User: How does a small protein grip a surface where leucines, isoleucines and phenylalanines lie among charged side chains? It has to cover the greasy parts without stranding a charge. My target is a DinB-like domain-containing protein from Bacillales, possibly just one domain of it.

Target sequence: MDISNELIESMLVKFKSERKWTLQAIQQLSEEDITWAPNSVSNSIANLVAHIRGCGHSRIETIFLNIPDTRDRDKEFEHGLIMTKEQAFNKTKEAFDIIILFLEHLKINPKLLLSQPSLNLPPLTYSQVNNETTILNLMIAMVREIHYHTGQIIYIAKIRKGQLVWQYNEN

Starting minibinder, 65 residues: SAAEIRIKNAFEYFQVALKRSGVQNTYEKLKLFYEKNKDDMDEEQKKKFKELMEAIKKKEEEEAQ

Folding the sequences together gives this model.
Amino acid sequence: MDISNELIESMLVKFKSERKWTLQAIQQLSEEDITWAPNSVSNSIANLVAHIRGCGHSRIETIFLNIPDTRDRDKEFEHGLIMTKEQAFNKTKEAFDIIILFLEHLKINPKLLLSQPSLNLPPLTYSQVNNETTILNLMIAMVREIHYHTGQIIYIAKIRKGQLVWQYNEN
Amino acid sequence: SAAEIRIKNAFEYFQVALKRSGVQNTYEKLKLFYEKNKDDMDEEQKKKFKELMEAIKKKEEEEAQ
Repeated sequence: MDISNELIESMLVKFKSERKWTLQAIQQLSEEDITWAPNSVSNSIANLVAHIRGCGHSRIETIFLNIPDTRDRDKEFEHGLIMTKEQAFNKTKEAFDIIILFLEHLKINPKLLLSQPSLNLPPLTYSQVNNETTILNLMIAMVREIHYHTGQIIYIAKIRKGQLVWQYNEN
Repeated sequence: SAAEIRIKNAFEYFQVALKRSGVQNTYEKLKLFYEKNKDDMDEEQKKKFKELMEAIKKKEEEEAQ
């Protein structure tokens, strides 16, 4: 049994499942529900979607794909952030697709899980992630970070719509 | 080298992206990577990246219709 392969497959199963439920939740909402916030200090679904998309950008696109950093983290949490339902759906799908593609890539070379993220980038670009000793540690941090925010997305969706309808056969 | 590893990893990542249906904005990302890293590529690598860019562009155009 190869531990690296088991870890990659386990994370893939979880991210694919989470993508499915989060997208279904968003799809059941009105345009107004996307920008709704419970109060002036709480995030809307728009904020949470912008944030998870930003996480994918910072942790995968800039670090591993060397794409120029275009993230504006302050705007992700701006109260009243405008986002359409279509934008929320597409940004959510992109965030998960980035993570899932990266994991599928790691299946080709599972030993990369134990390599350091910093080998691919100048230290200045990702000082916050330089505390991650391995790609595995980075991916575990992504599991926690993404789930934390998608949990809030689904909770807000239930506040706004009530009971959600789930399609268990969809991927 | 670090550059060799970065170029190899990115090529493999975008090959995986080419094989997946419904993945968005992959051409734009690959083009940005190529422009930033082409000076560290030999001619064979440049050719392979340009071919991959064309394939992904074609796929995204077809899926957008």

Model: Burying nonpolar surface is generally favorable, while a buried charge needs a partner to replace the water it loses. Every structure and binding outcome here is computed, not measured. Each round makes substitutions in the parent, the best binder so far.

User: The first round is V16I. Val16, in the binder's first helix, only grazes the target's Leu101, Glu104, His105 and Ile108. Does V16I reduce binding?

Model: No, it increases predicted binding, and this variant becomes the parent. Ile16 rests firmly against those same residues, although the binder's Glu12, Tyr13 and Arg20 give up some packing. The extra carbon probably fills space that valine leaves open against the target helix.

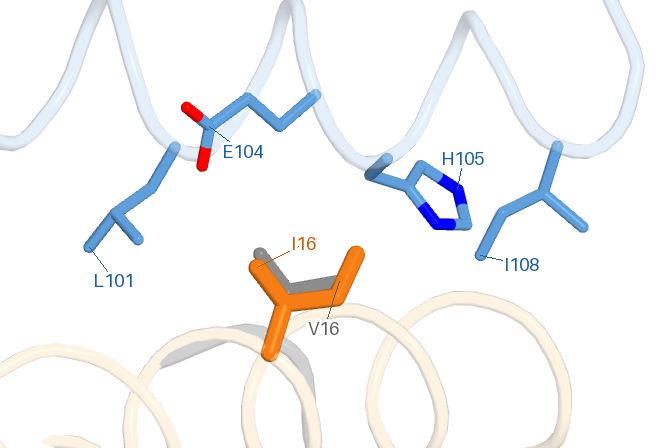
V16I beside the target's Leu101, Glu104, His105 and Ile108, with the old side chain gray, the new one orange and target residues blue. These views use one predicted model apiece and draw its polar contacts as dashes; the text counts only contacts that most of the models share.

User: Next come R20Q and V23N, in the binder's loop. Arg20 forms a salt bridge with the target's Glu104, and Val23 lies against its Leu101. Real talk, is this bad news for binding?

Model: Yes, predicted binding suffers badly. Gln20 only skims the target's Leu101 and Glu104, and Asn23 hardly reaches Lys93, Asp97 or Leu101. Losing a charge pair and a nonpolar contact could each hurt, but their shares can't be separated.

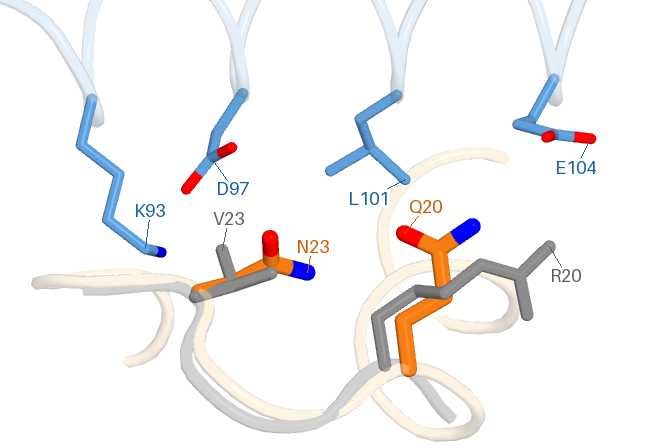
R20Q and V23N with the target's Lys93, Asp97, Leu101 and Glu104.

User: What about E12L with K36N? Glu12, in the first helix, touches the target's His105, and Lys36, in the second, touches its Asn66. Is this variant a poorer binder than the parent?

Model: Yes, it is predicted to be poorer. Leu12 still meets His105 and Asn36 hydrogen-bonds to the backbone of Asn66, but the binder's Arg6 and Asn37 lose their hold on Asn66. The new bond may not repay those losses.

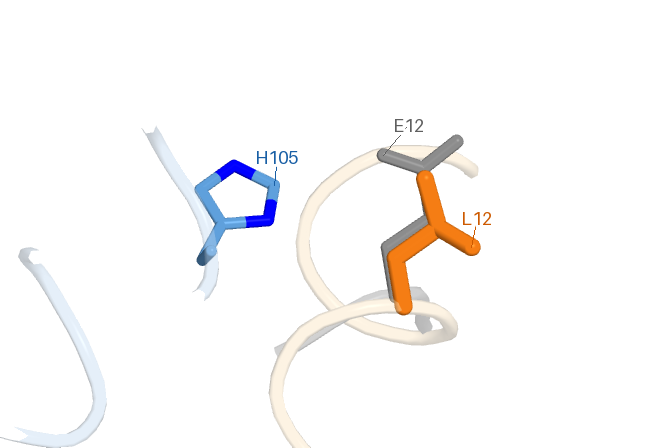
E12L next to the target's His105.

User: Now R20K alone, at the loop arginine that pairs with the target's Glu104. Would it be considered affinity-maturing?

Model: No, predicted affinity stays about flat, so the parent stands. Lys20 keeps the salt bridge and lies along Glu104, though near the target's like-charged Lys16. Either positive side chain seems to serve here.

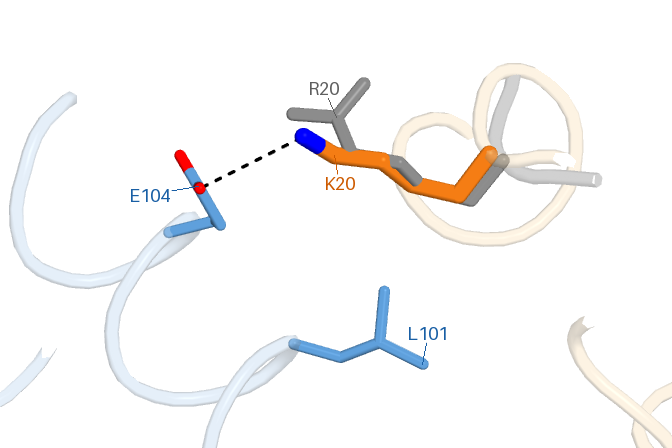
R20K with the target's Leu101 and Glu104.

User: This round pairs E12L, beside the target's His105, with K29H. Lys29, in the second helix, forms salt bridges with the target's Glu61 and Glu94, touches Ile67 and sits near Arg53. Should I prioritize this variant?

Model: No, deprioritize it; predicted binding falls steeply, and no reliable bound structure emerges. Histidine is shorter and mostly neutral, so it probably can't satisfy those glutamates. The earlier E12L variant fared less badly, which casts suspicion on K29H without isolating it.

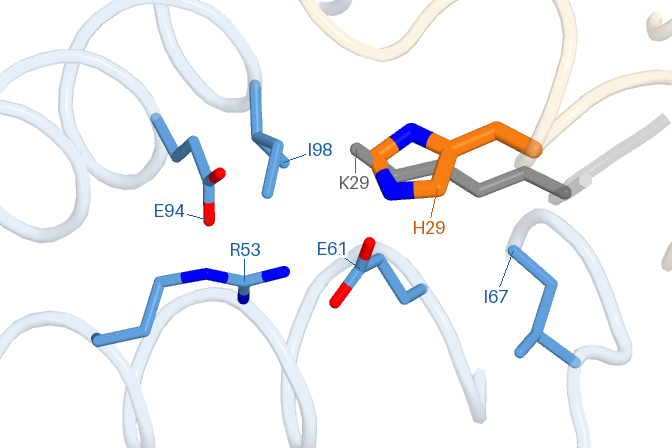
K29H with the target's Arg53, Glu61, Ile67, Glu94 and Ile98.

User: Take F14R with F33Y. Phe14, in the first helix, and Phe33, in the second, both lean on the target's Leu65, and Phe33 also meets Asn66. Do these reduce binding?

Model: Yes, they sharply reduce predicted binding, leaving the binder's placement uncertain. Both add polarity beside a leucine, which may be costly, but either could be responsible.

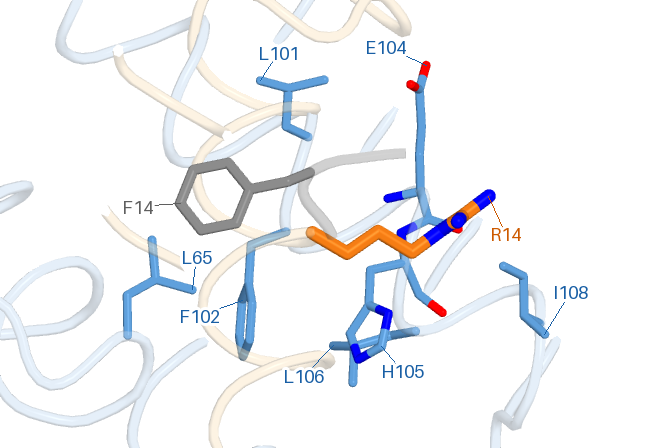
F14R overlaid on the parent's pose, with target residues including Leu65, Leu101, Phe102 and His105.

User: Then F14R with K29H, replacing the ring on the target's Leu65 and the lysine between its Glu61 and Glu94. Real talk, is that bad news?

Model: Yes, computed binding suffers heavily, again without a dependable pose. Losing nonpolar packing and charge pairing together is a plausible cause, though neither substitution is tested alone.

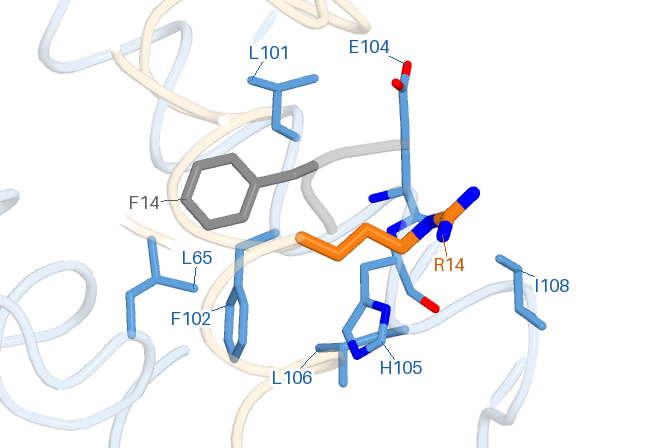
F14R superimposed on the parent's pose, near the target's Leu65, Leu101, Phe102 and His105.

User: Next are I16V and V23I. Ile16 sits against the target's Leu101, Glu104, His105 and Ile108, and Val23 against Leu101. Is this a poorer binder than the parent?

Model: Yes, a poorer one in the prediction. Val16 returns to glancing contact, while Ile23 touches the target's Asp97 as well as Leu101. Given the first round, the smaller side chain at 16 is the likely cost, and extra bulk at 23 doesn't make up for it.

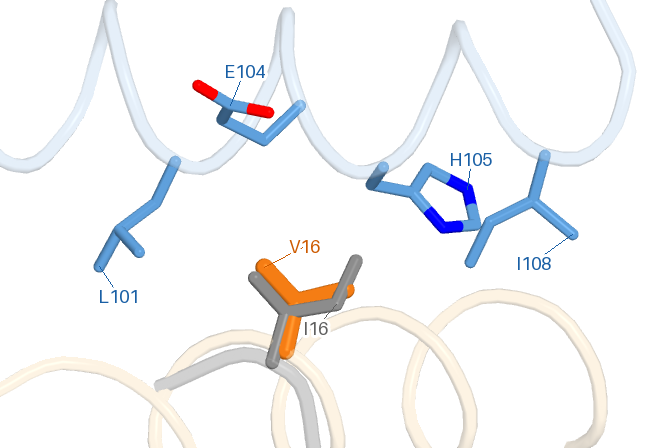
I16V with the target's Leu101, Glu104, His105 and Ile108.

User: Consider Q24N with L32P. The loop's Gln24 brushes the target's Asn90 and Glu94, and Leu32, in the second helix, brushes its Ile67 and Pro68. Would this be affinity-maturing?

Model: No, it erodes predicted affinity. Asn24 finds no lasting partner, and Pro32 settles against Pro68. The binder's Lys29 loses its salt bridges and Val23 leaves the target's Leu101. Proline lacks the backbone NH a helix relies on, so it may distort this stretch.

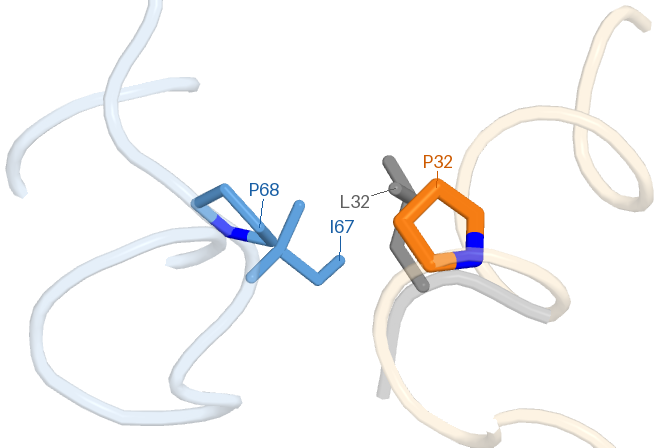
L32P beside the target's Ile67 and Pro68.

User: How about K29M with N37T? Lys29 pairs with the target's Glu61 and Glu94, and Asn37, further along that helix, hydrogen-bonds to its Asn66. Should I prioritize it?

Model: No, deprioritize it; predicted binding drops a long way, with no trustworthy pose. Methionine has roughly lysine's length without its charge. Together with the histidine variants, this suggests that position 29 needs a positive group, although N37T may contribute.

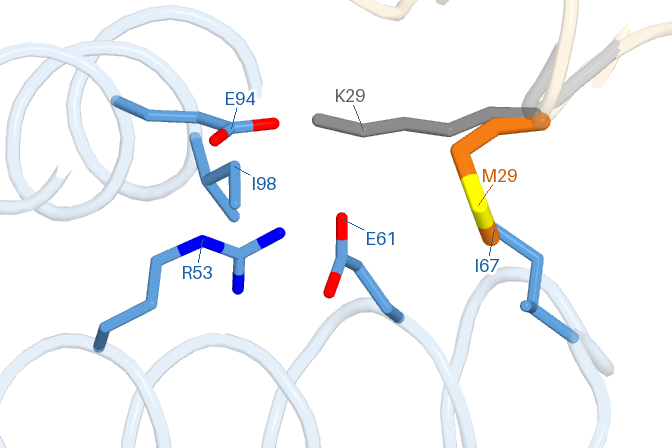
K29M placed on the parent's pose, with the target's Arg53, Glu61, Ile67, Glu94 and Ile98.

User: Now R6Y, T26S and K29R. Arg6, in the first helix, touches the target's Asn66. Thr26, in the second, has no stable contact, and Lys29 bridges the target's Glu61 and Glu94. Do they reduce binding?

Model: No, they increase predicted binding, and all three carry into the new parent. Tyr6 lies against the target's Asn66 and Pro122, Ser26 stays out of contact, and Arg29 keeps the Glu61 salt bridge, still near Arg53. The binder's Asn25, Leu32 and Lys36 gain packing on Glu94, Ile67 and Pro68, respectively. A broad ring plus a preserved charge could explain the gain, but no substitution earns the credit alone.

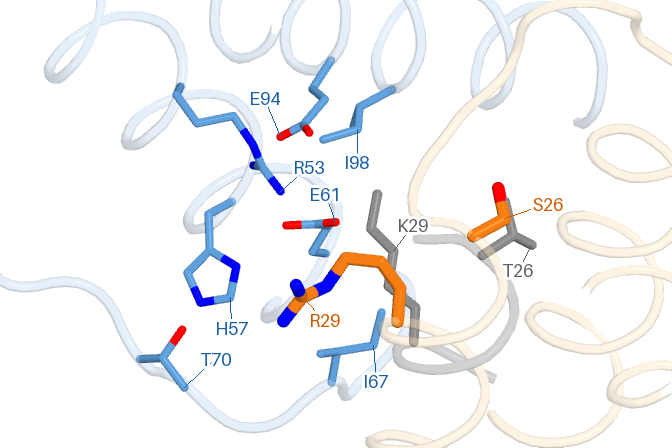
K29R and T26S with target residues including Arg53, Glu61, Ile67 and Glu94.

User: Next, I5L, E12R and F33V. Ile5, early in the first helix, touches the target's Asn120, Glu12 its His105, and Phe33 its Leu65 and Asn66. Real talk, is this bad news?

Model: Yes, modelled binding suffers. Leu5 has no consistent contact, Arg12 stays on His105, and Val33 touches the target's Ile67 instead of Leu65 and Asn66. The binder's Asn25 and Leu32 lose packing too. Valine may be too small to replace the ring, though the other changes cloud that reading.

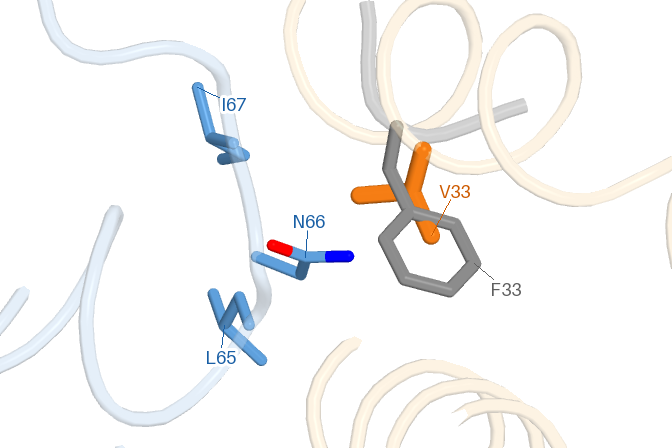
F33V with the target's Leu65, Asn66 and Ile67.

User: What about Y6R, Y13L and N25L? Tyr6 meets the target's Asn66 and Pro122. Tyr13, in the first helix, nestles against its Leu65, Leu101 and Phe102, and the loop's Asn25 hydrogen-bonds to its Glu94. Is this a poorer binder than the parent?

Model: Yes, far poorer by prediction, with no convincing pose. Earlier parents tolerate Arg6, so suspicion falls more on shrinking the side chain in the hydrophobic patch or removing the hydrogen bond to Glu94.

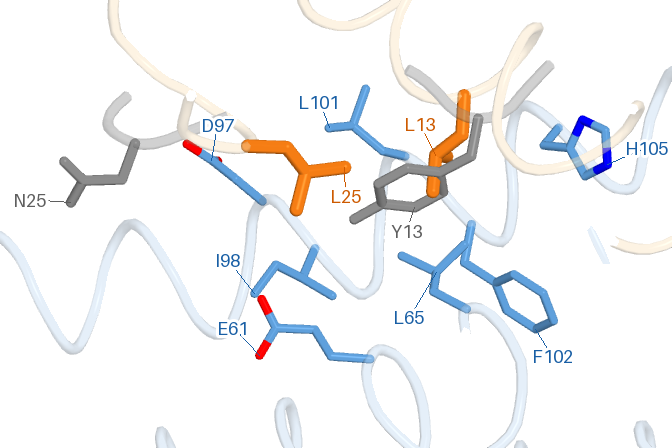
Y13L and N25L with target residues including Leu65, Asp97, Leu101 and Phe102.

User: Here is F33I alone, replacing the ring against the target's Leu65 and Asn66. Would it be affinity-maturing?

Model: No, it erodes computed affinity. Ile33 touches Leu65 and Ile67, and the binder's Asn9 and Gln24 gain hydrogen bonds to the target's Phe64 backbone and Asn90. However, the binder's Asn37 loses its bond to Asn66, and Asn25 and Leu32 lose packing. As with valine, a smaller, branched side chain seems to seat this helix less well than the flat ring.

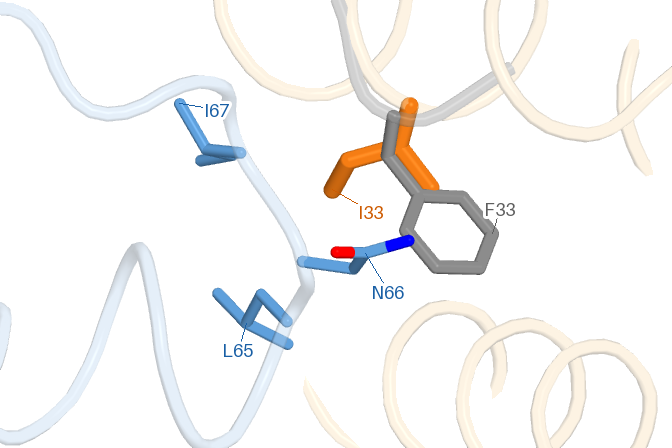
F33I with the target's Leu65, Asn66 and Ile67.

User: And F14N? In this parent, Phe14 only grazes the target's Ile67. Should I prioritize it?

Model: No, deprioritize it; predicted binding plunges and the pose becomes unreliable. That faint contact doesn't explain the loss. Phe14 may support the binder's own fold, which would also fit the F14R variants.

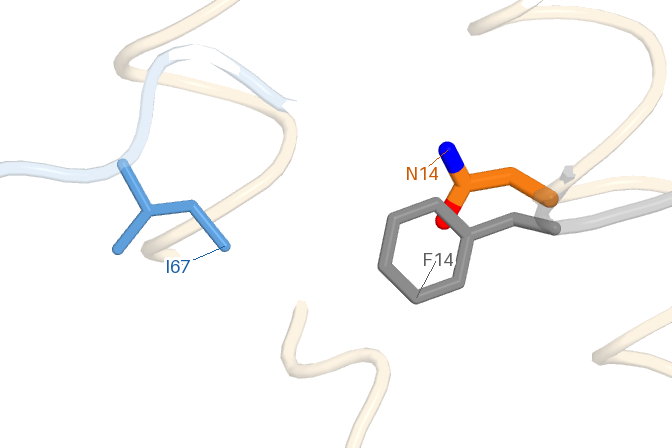
F14N near the target's Ile67.

User: Now I5K with R20K. Ile5 touches the target's Asn120, while Arg20 pairs with its Glu104, close to its Lys16. Do these reduce binding?

Model: No, they increase predicted binding, and both are kept. Lys5 rests on the target's Leu119, and Lys20 lies along Glu104, retaining the salt bridge. The binder's Arg29 gains a salt bridge to Glu94, while Phe33 loses touch with Asn66. R20K alone makes little difference in an earlier parent, so I5K may matter more, perhaps by laying its long chain on leucine with its charge in water.

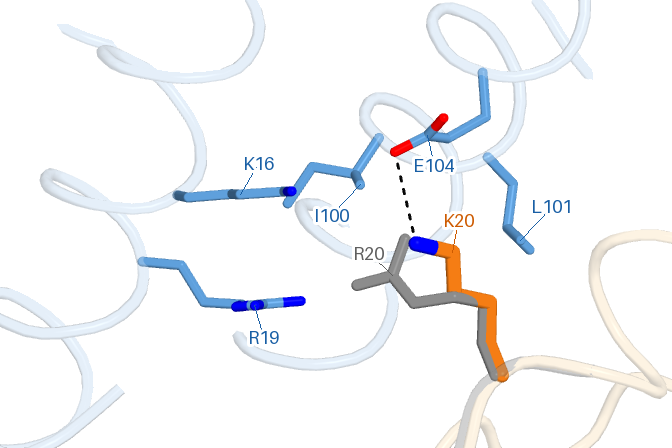
R20K with target residues including Lys16, Leu101 and Glu104.

User: Which design comes out best, and what does this target want?

Model: That last variant is best. It carries I5K, R6Y, V16I, R20K, T26S and K29R, has a confidently modelled interface, and is predicted to bind far better than the start.

Its sequence: SAAEKYIKNAFEYFQIALKKSGVQNSYERLKLFYEKNKDDMDEEQKKKFKELMEAIKKKEEEEAQ

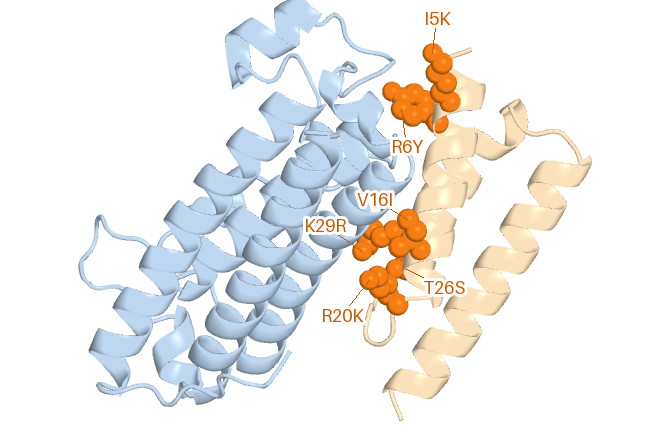
The whole final complex, with the target pale blue, the binder pale orange and side chains that differ from the start as orange spheres.

The predictions favor a well-filled nonpolar center. The binder's Tyr13 covers the target's Leu65, Leu101 and Phe102, Ile16 fits against the helix from Leu101 to Ile108, and Phe33 lies on Leu65 and Ile67. Phenylalanine is also favored at 14, perhaps for structural reasons.

Around that center, they favor long positive side chains: lysine or arginine at binder position 20 for the target's Glu104, and at 29 for its Glu61 and Glu94. The binder's Asn25 hydrogen-bonds to Glu94, and Lys36 and Asn37 to Asn66. Lys5 and Tyr6 reach the target loop around Leu119, with Tyr6 bonding to its backbone.

The predictions disfavor valine at 16, smaller branched residues at 33 and polar residues at 14. On the less direct evidence of combined substitutions, they also argue against neutral side chains at 20 or 29, leucine at 13 or 25, and proline in the second helix.